Editing a minibinder against a Legionella NadR/Ttd14 AAA domain-containing protein

The target is a NadR/Ttd14 AAA domain-containing protein from Legionella, or possibly one domain of it: MIQTNWCVITGGPSSGKTTLINHLAELGYKTAPEIARFYINQLLSHDKKTLQEIKHDILWLQRKILNIMLRRERNLPKKDLIFFDRGTPDSIGYFRFHHLDETHVVRACRYLRYKKIFFCHPLPVVPDTIRDEDDVTAKKISDCIYNAYVGLNYPVIELPATSIKERLEIILSHVDT

Our starting binder, and first reference, is: SRNTAKMFLAAMIAIFLELNPEDPDKQTFEDFLKWLRKVIEQQGLEFLSEEEIKEMFEEFKRN

Computed backbone of the complex, before any changes:
């Protein structure tokens, strides 16, 4: 198991992760962008797949995303401070949410260890009855991801549902030790 | 910045190599550049030479 100087910013969908990553990049830190967004865009725009085709085979999609994450991690400098927009244990969370066999994903997560895990709790939405089902799904995914990191014995540093400034202050207070 | 460009490039190379993971004839540097020009809209790479991009691409292929 390789100990890295890598930090993960994780959480459920729409939890503010990418905004934090963008601010860290603006401050001059190395940041690794989220794979899923780029890969899904490649499938839709250049491989001419429909959203229905992609959603039909979630196992295939999640395995592709994991393989891309693992190849990137094999080639990035392990001793540099890098903030990742999601880590490989996020894949455990998604496999679990979709009731897929996670055995190979758990095994893949044992090759290296992240230095710090920052978990973005779901942001408050304007009170609105239209989104209750989407909020339930997002919370379930968020819980699966949280439990995936805990199940790998990571201490999880929780970022409360507060301002970007407050979340950044917590992150930065933990990286200079 | 160079670091931002390298980190974006790392993601793009990893994605490209997974498009045809068992076909090395479709994983040439020329194929990568052709794909990259179609996919990206110029951001993140202006600080890297083609030689630097090639070196990083070939290293990712080996690992």
């Amino acid at each position: 198991m390789i100990q890295t100087n890598w930090c993960v910013i994780t959480g459920g969908p729409s939890s503010g992760k990418t905004t934090l990553i963008n601010h860290l990049a603006e401050l001059g830190y190395k940041t690794a962008p989220e794979i899923a967004r780029f890969y899904i865009n490649q499938l839709l725009s250049h491989d001419k797949k429909t959203l229905q085709e992609i959603k039909h085979d979630i196992l295939w999609l999640q395995r592709k995303i994991l393989n891309i994450m693992l190849r990137r991690e094999r080639n990035l400098p392990k001793k540099d401070l890098i903030f990742f927009d999601r880590g490989t244990p996020d894949s455990i969370g998604y496999f679990r949410f979709h009731h897929l066999d996670e055995t190979h994903v758990v095994r893949a997560c044992r090759y290296l260890r992240y230095k710090k895990i920052f978990f973005c709790h779901p942001l408050p939405v304007v009170p609105d009855t239209i989104r209750d089902e989407d909020d339930v799904t997002a919370k379930k995914i968020s819980d699966c991801i949280y439990n995936a990191y805990v199940g790998l014995n990571y201490p999880v540093i929780e970022l409360p549902a507060t301002s970007i400034k407050e979340r950044l202050e917590i992150i930065l207070s933990h990286v200079d030790t | 910045s160079r670091n931002t460009a390298k980190m974006f490039l790392a993601a793009m190379i990893a994605i490209f190599l997974e498009l045809n993971p068992e076909d090395p004839d479709k994983q040439t540097f020329e194929d990568f550049l052709k794909w990259l020009r179609k996919v990206i809209e110029q951001q993140g790479l202006e600080f890297l030479s083609e030689e630097e991009i090639k070196e990083m691409f070939e290293e990712f292929k080996r690992n």

Nothing here is measured: every structure and every effect on binding is a prediction.

1. We begin with isoleucine in place of Met7 and tryptophan in place of Ala14, both in the binder's first helix. Met7 rests against the target's Thr31, Ala32, Leu76 and Ile82, and Ala14 against its Ile68 and Arg72. Predicted affinity falls sharply. Ile7 trades target Thr31 for Lys30, while Trp14 leaves target Ile68, meets Arg71 and hydrogen-bonds to Asn75. The large ring may unseat the helix, but we cannot separate the two edits.

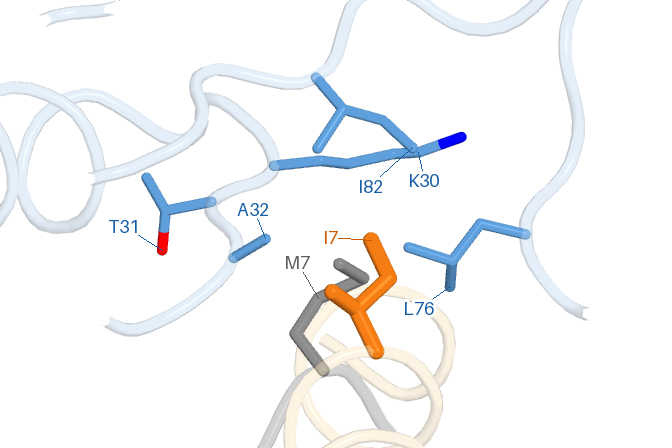
Isoleucine in place of Met7, with the old side chain gray, the new one orange, and target Lys30, Thr31, Ala32, Leu76 and Ile82 blue. Dashes in these pictures mark polar contacts in a single prediction; the text follows the consensus of the predictions, so the two can differ.

2. The next candidate has threonine in place of Trp35, a second-helix residue that lies against target Gln42 and hydrogen-bonds to it. Predicted affinity holds about steady, and we keep the reference. Threonine only grazes target Gln42 and His46, but binder Ile15 now reaches the target's Tyr39 and Gln42, which may compensate.

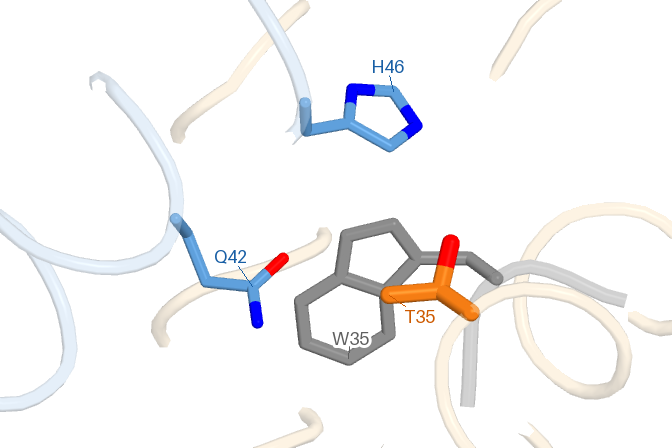
Threonine in place of Trp35, near target Gln42 and His46.

3. In the same helix, take aspartate in place of Glu30, which has no lasting contact with the target. The prediction is essentially unchanged. Aspartate finds no partner either, as we might expect when one acid replaces another away from the interface.

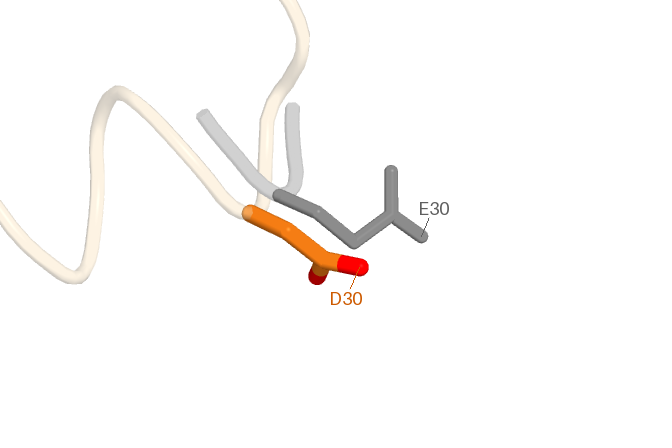
Aspartate in place of Glu30, with no target residue close enough to draw.

4. Now consider leucine in place of Ala14, together with tyrosine in place of Lys61 in the third helix. The alanine touches target Ile68 and Arg72, and the lysine just brushes target Arg71. This candidate comes out behind in the prediction. The backbone of Tyr61 hydrogen-bonds to target Arg71, and Leu14 exchanges target Ile68 for Arg71. Both larger residues at position 14 thus lose the same contact, which suggests limited room, although neither is tested alone.

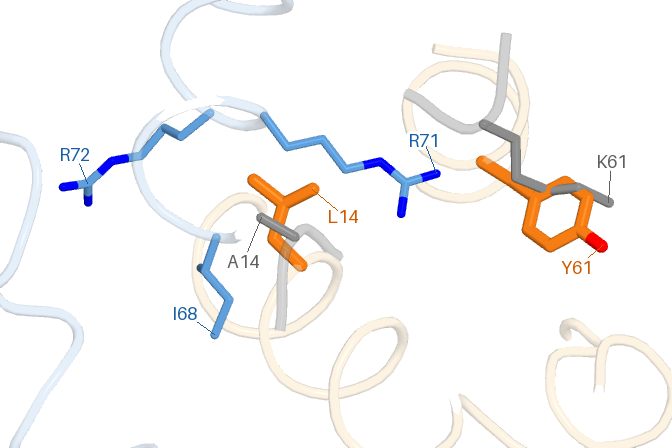
Leucine in place of Ala14 and tyrosine in place of Lys61, with target Ile68, Arg71 and Arg72.

5. Here we have lysine in place of Ile15, which sits in the first helix against target Phe38 and Ile68. The edit is predicted to destabilize the complex severely. Lysine keeps those neighbors, but binder Glu18 moves its salt bridge from target Lys64 to Arg71 and loses its hydrogen bond to target Asn67. The likely cost is pressing a charged group against a hydrophobic patch.

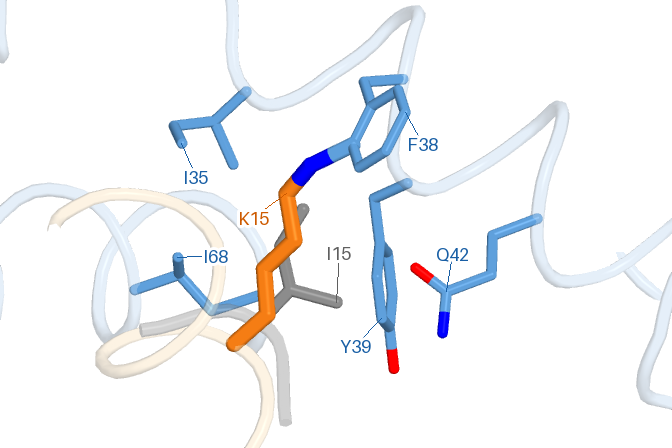
Lysine in place of Ile15, among target Ile35, Phe38, Tyr39, Gln42 and Ile68.

6. In the third helix, we try alanine in place of Phe60. The phenylalanine leans on target Asn75, and its backbone hydrogen-bonds to target Arg71. The candidate comes out about level in the prediction. Alanine scarcely reaches Asn75, while binder Ala14 and Glu18 pick up contacts with target Arg71. The ring appears dispensable.

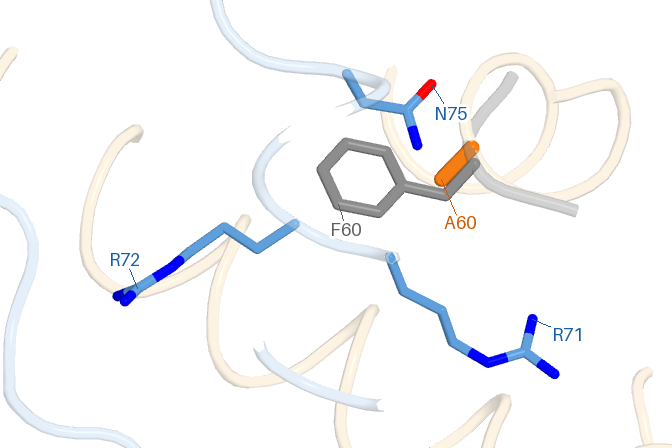
Alanine in place of Phe60, beside target Arg71, Arg72 and Asn75.

7. What about proline in place of Ala10, a first-helix residue touching target Arg72? Predicted affinity hardly moves. Proline contacts target Leu76 instead, and nearby contacts rearrange. Proline usually strains a helix, and the contacts do not explain why it is tolerated here.

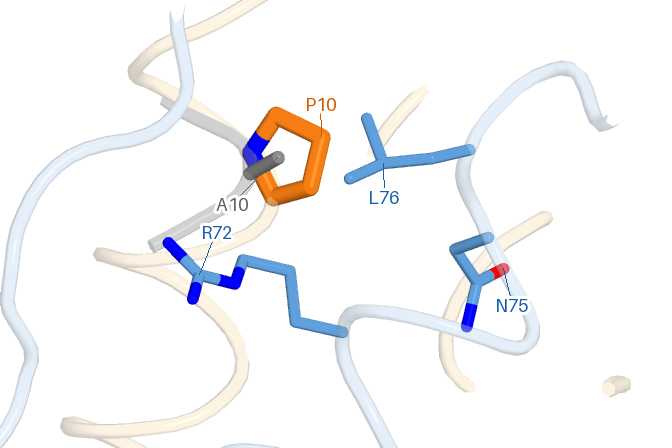
Proline in place of Ala10, with target Arg72, Asn75 and Leu76.

8. This candidate combines lysine in place of Ala11 with isoleucine in place of Phe60. Ala11, in the first helix, lightly touches target Pro33, Ile35 and Arg72, while Phe60 meets target Arg71 and Asn75. The pair comes out far behind in the prediction. The binder cannot be placed reliably, so we have no new contacts to read. A long, charged side chain may not fit at position 11, though the isoleucine could also contribute.

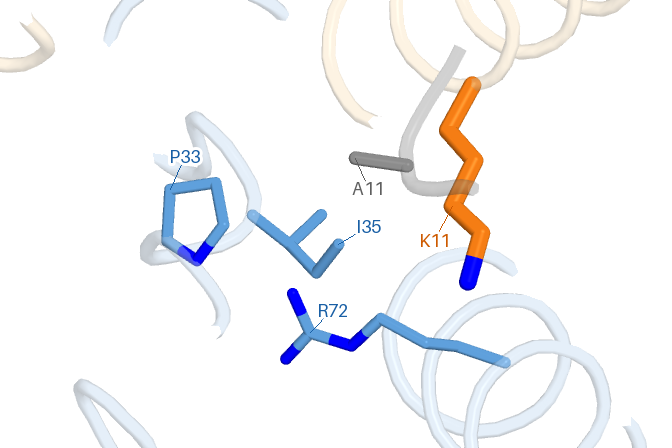
Lysine in place of Ala11, near target Pro33, Ile35 and Arg72.

9. Next is valine in place of Phe60, the neighbor of target Arg71 and Asn75. We see no real change in predicted affinity, so the starting binder is still the reference. Valine touches both residues and keeps the hydrogen bond to Arg71, presumably because a backbone interaction needs no aromatic ring.

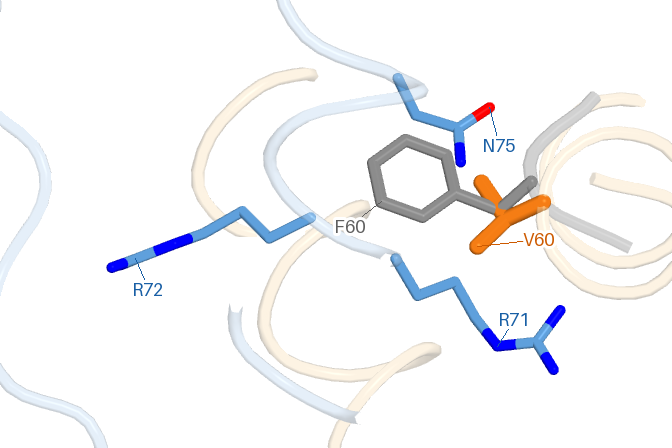
Valine in place of Phe60, beside target Arg71, Arg72 and Asn75.

10. Back in the first helix, we have arginine in place of Leu19, which rests on target Gln42. Predicted affinity rises, and this candidate becomes the reference. Arg19 hydrogen-bonds to target Gln42 and forms a salt bridge with target Asp47, and binder Ile15 gains contact with target Tyr39. A long, positive side chain probably suits this polar, acidic spot better than leucine, whose side chain can make neither bond.

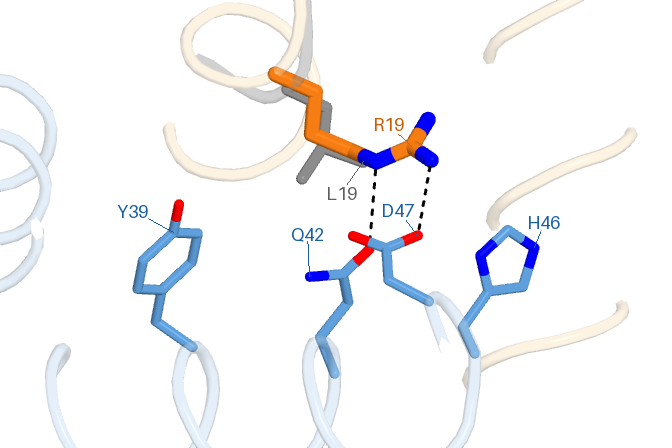
Arginine in place of Leu19, with target Tyr39, Gln42, His46 and Asp47.

11. With Arg19 carried forward, we try leucine in place of Phe60, which still contacts target Arg71 and Asn75. Predicted affinity decreases. Leucine stays against Asn75 but loses the backbone hydrogen bond to Arg71. Alanine loses that bond too, without penalty in the earlier reference, so this loss alone does not explain the result.

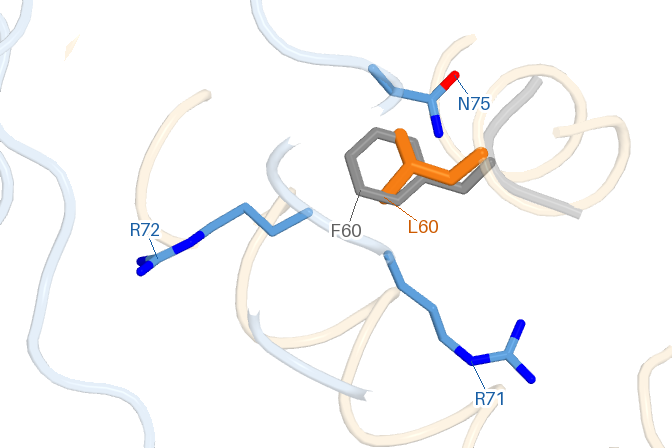
Leucine in place of Phe60, beside target Arg71, Arg72 and Asn75.

12. Two first-helix edits come together: glutamine in place of Met12, which touches target Phe38, and tyrosine in place of Leu17, which touches target Arg71. The prediction is roughly a tie, and neither edit is kept. Gln12 hydrogen-bonds to target Gln42, and Tyr17 stays on Arg71. Meanwhile binder Glu18 loses its salt bridge to target Lys64 and its hydrogen bond to target Asn67, so gains and losses may cancel.

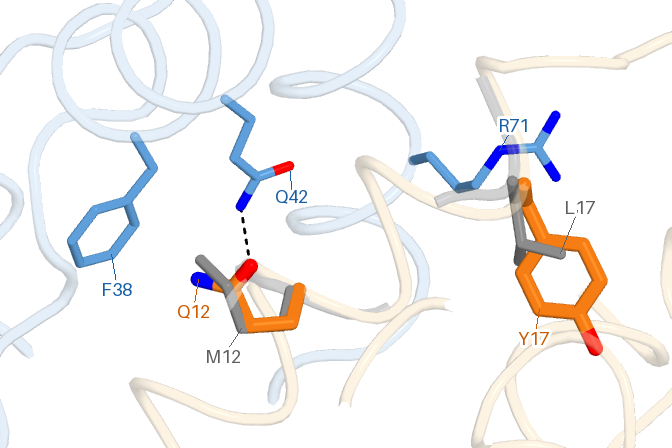
Glutamine in place of Met12 and tyrosine in place of Leu17, with target Phe38, Gln42 and Arg71.

13. We turn to the binder's loops, with isoleucine in place of Pro24 and glutamine in place of Val39. The proline has no consistent partner, and the valine lies against target Gln42 and His46. This candidate comes out ahead in the prediction, and both edits join the reference. Gln39 hydrogen-bonds to target His46, Ile24 skims target Arg71, and binder Glu41 gains contact with target Phe38, although binder Arg19 and Trp35 lose their hydrogen bonds to Gln42. The polar pairing with histidine is a plausible cause, but neither edit is tested alone.

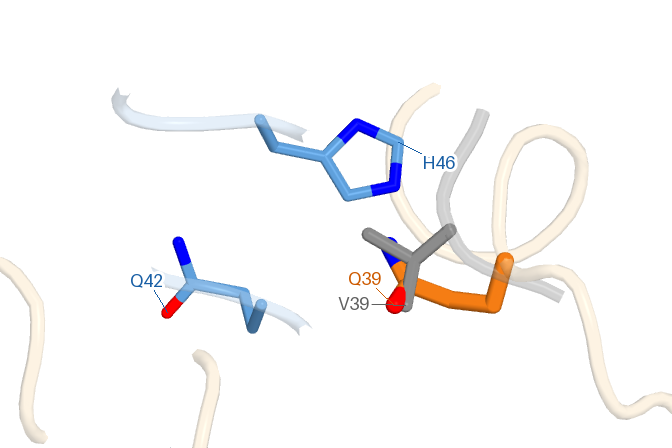
Glutamine in place of Val39, near target Gln42 and His46.

14. Now take glutamine in place of Glu59, a third-helix residue in faint contact with target Asn75. Predicted affinity stays much the same, and the reference stands. Gln59 hydrogen-bonds to the backbone of Asn75, while target Arg72 exchanges binder Ala10 for Phe60. The new bond may do little more than replace one with water.

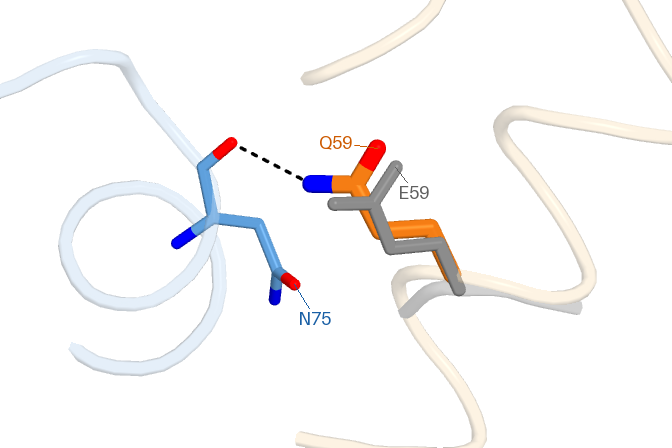
Glutamine in place of Glu59, next to target Asn75.

15. This candidate repeats glutamine in place of Glu59 and adds lysine in place of Pro21. The glutamate grazes target Asn75, and the proline, in a loop, grazes target Lys64. Together the edits are predicted to destabilize the complex greatly. The binder shifts, neither new residue holds a contact, and binder Ala10 loses target Arg72 as binder Ala14 loses target Ile68 and Arg71. Since Gln59 alone is neutral, the edit at position 21 is the likely cause. Proline may brace the loop, or lysine may be repelled by target Lys64.

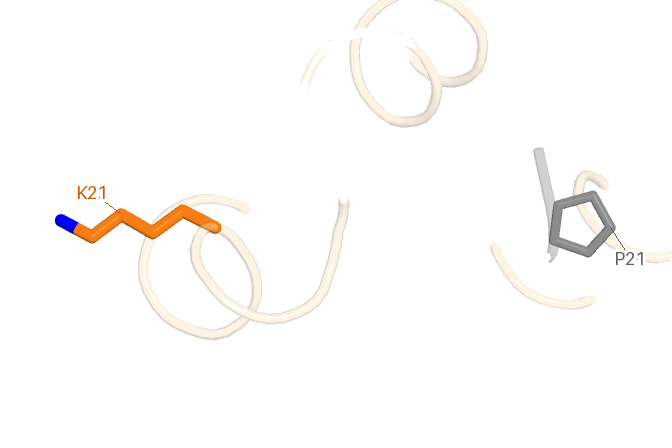
Lysine in place of Pro21, with the old binder laid onto the new pose and no target residue close enough to draw.

16. Consider phenylalanine in place of Ile15, which now nestles against target Phe38, Tyr39 and Ile68. Predicted affinity falls steeply. No dependable binding arrangement emerges, so we can only infer that the ring is too bulky or poorly shaped for the site. Taken with the lysine result, this suggests that both fit and hydrophobicity matter here.

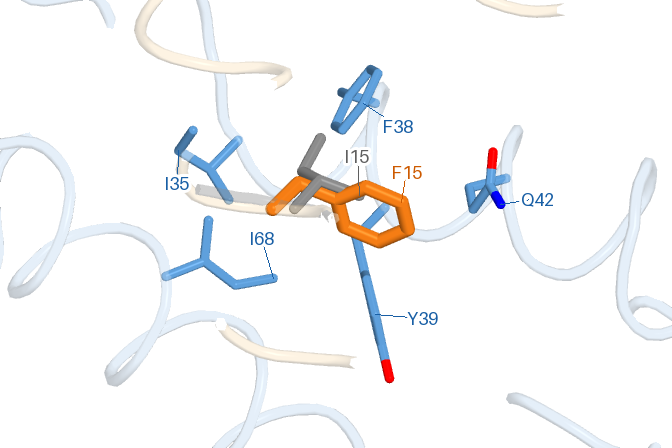
Phenylalanine in place of Ile15, among target Ile35, Phe38, Tyr39, Gln42 and Ile68.

The best design overall is candidate 13, which carries Arg19, Ile24 and Gln39. It comes out ahead of the start in the prediction, with a confidently modelled interface. Its sequence is: SRNTAKMFLAAMIAIFLERNPEDIDKQTFEDFLKWLRKQIEQQGLEFLSEEEIKEMFEEFKRN

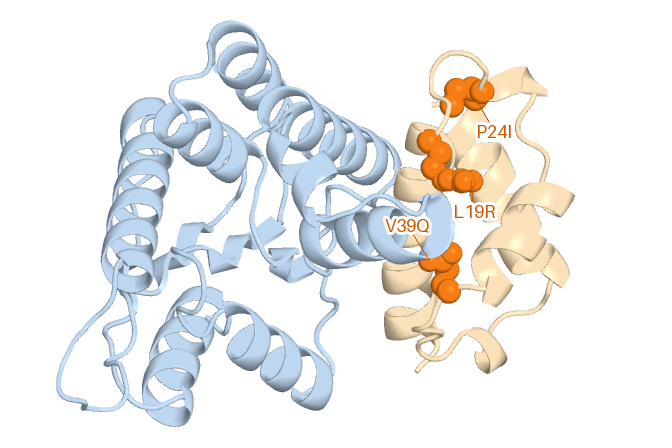
The whole final complex, with the target pale blue, the binder pale orange and the side chains that differ from the start as orange spheres.

So what does this target want? The predictions favor a first helix with a closely fitting hydrophobic face: binder Met7 against target Leu76 and Ile82, binder Phe8 and Met12 against target Phe38, and binder Ile15 against target Phe38, Tyr39 and Ile68. Binder positions 11 and 14 probably need to stay small, though that evidence comes from paired edits.

Around this face, the predictions favor matching polar groups. Binder Arg19 pairs with target Asp47, the only gain traced to a single edit. Binder Glu18 meets target Lys64 and Asn67, and binder Gln39 meets target His46. Binder positions 10, 30, 35 and 59 tolerate the single edits tried, and position 60 accepts alanine or valine, all without predicted gain.

The predictions argue against lysine or phenylalanine at binder position 15, against leucine at 60, and probably against lysine in place of Pro21, even though that proline makes almost no contact with the target.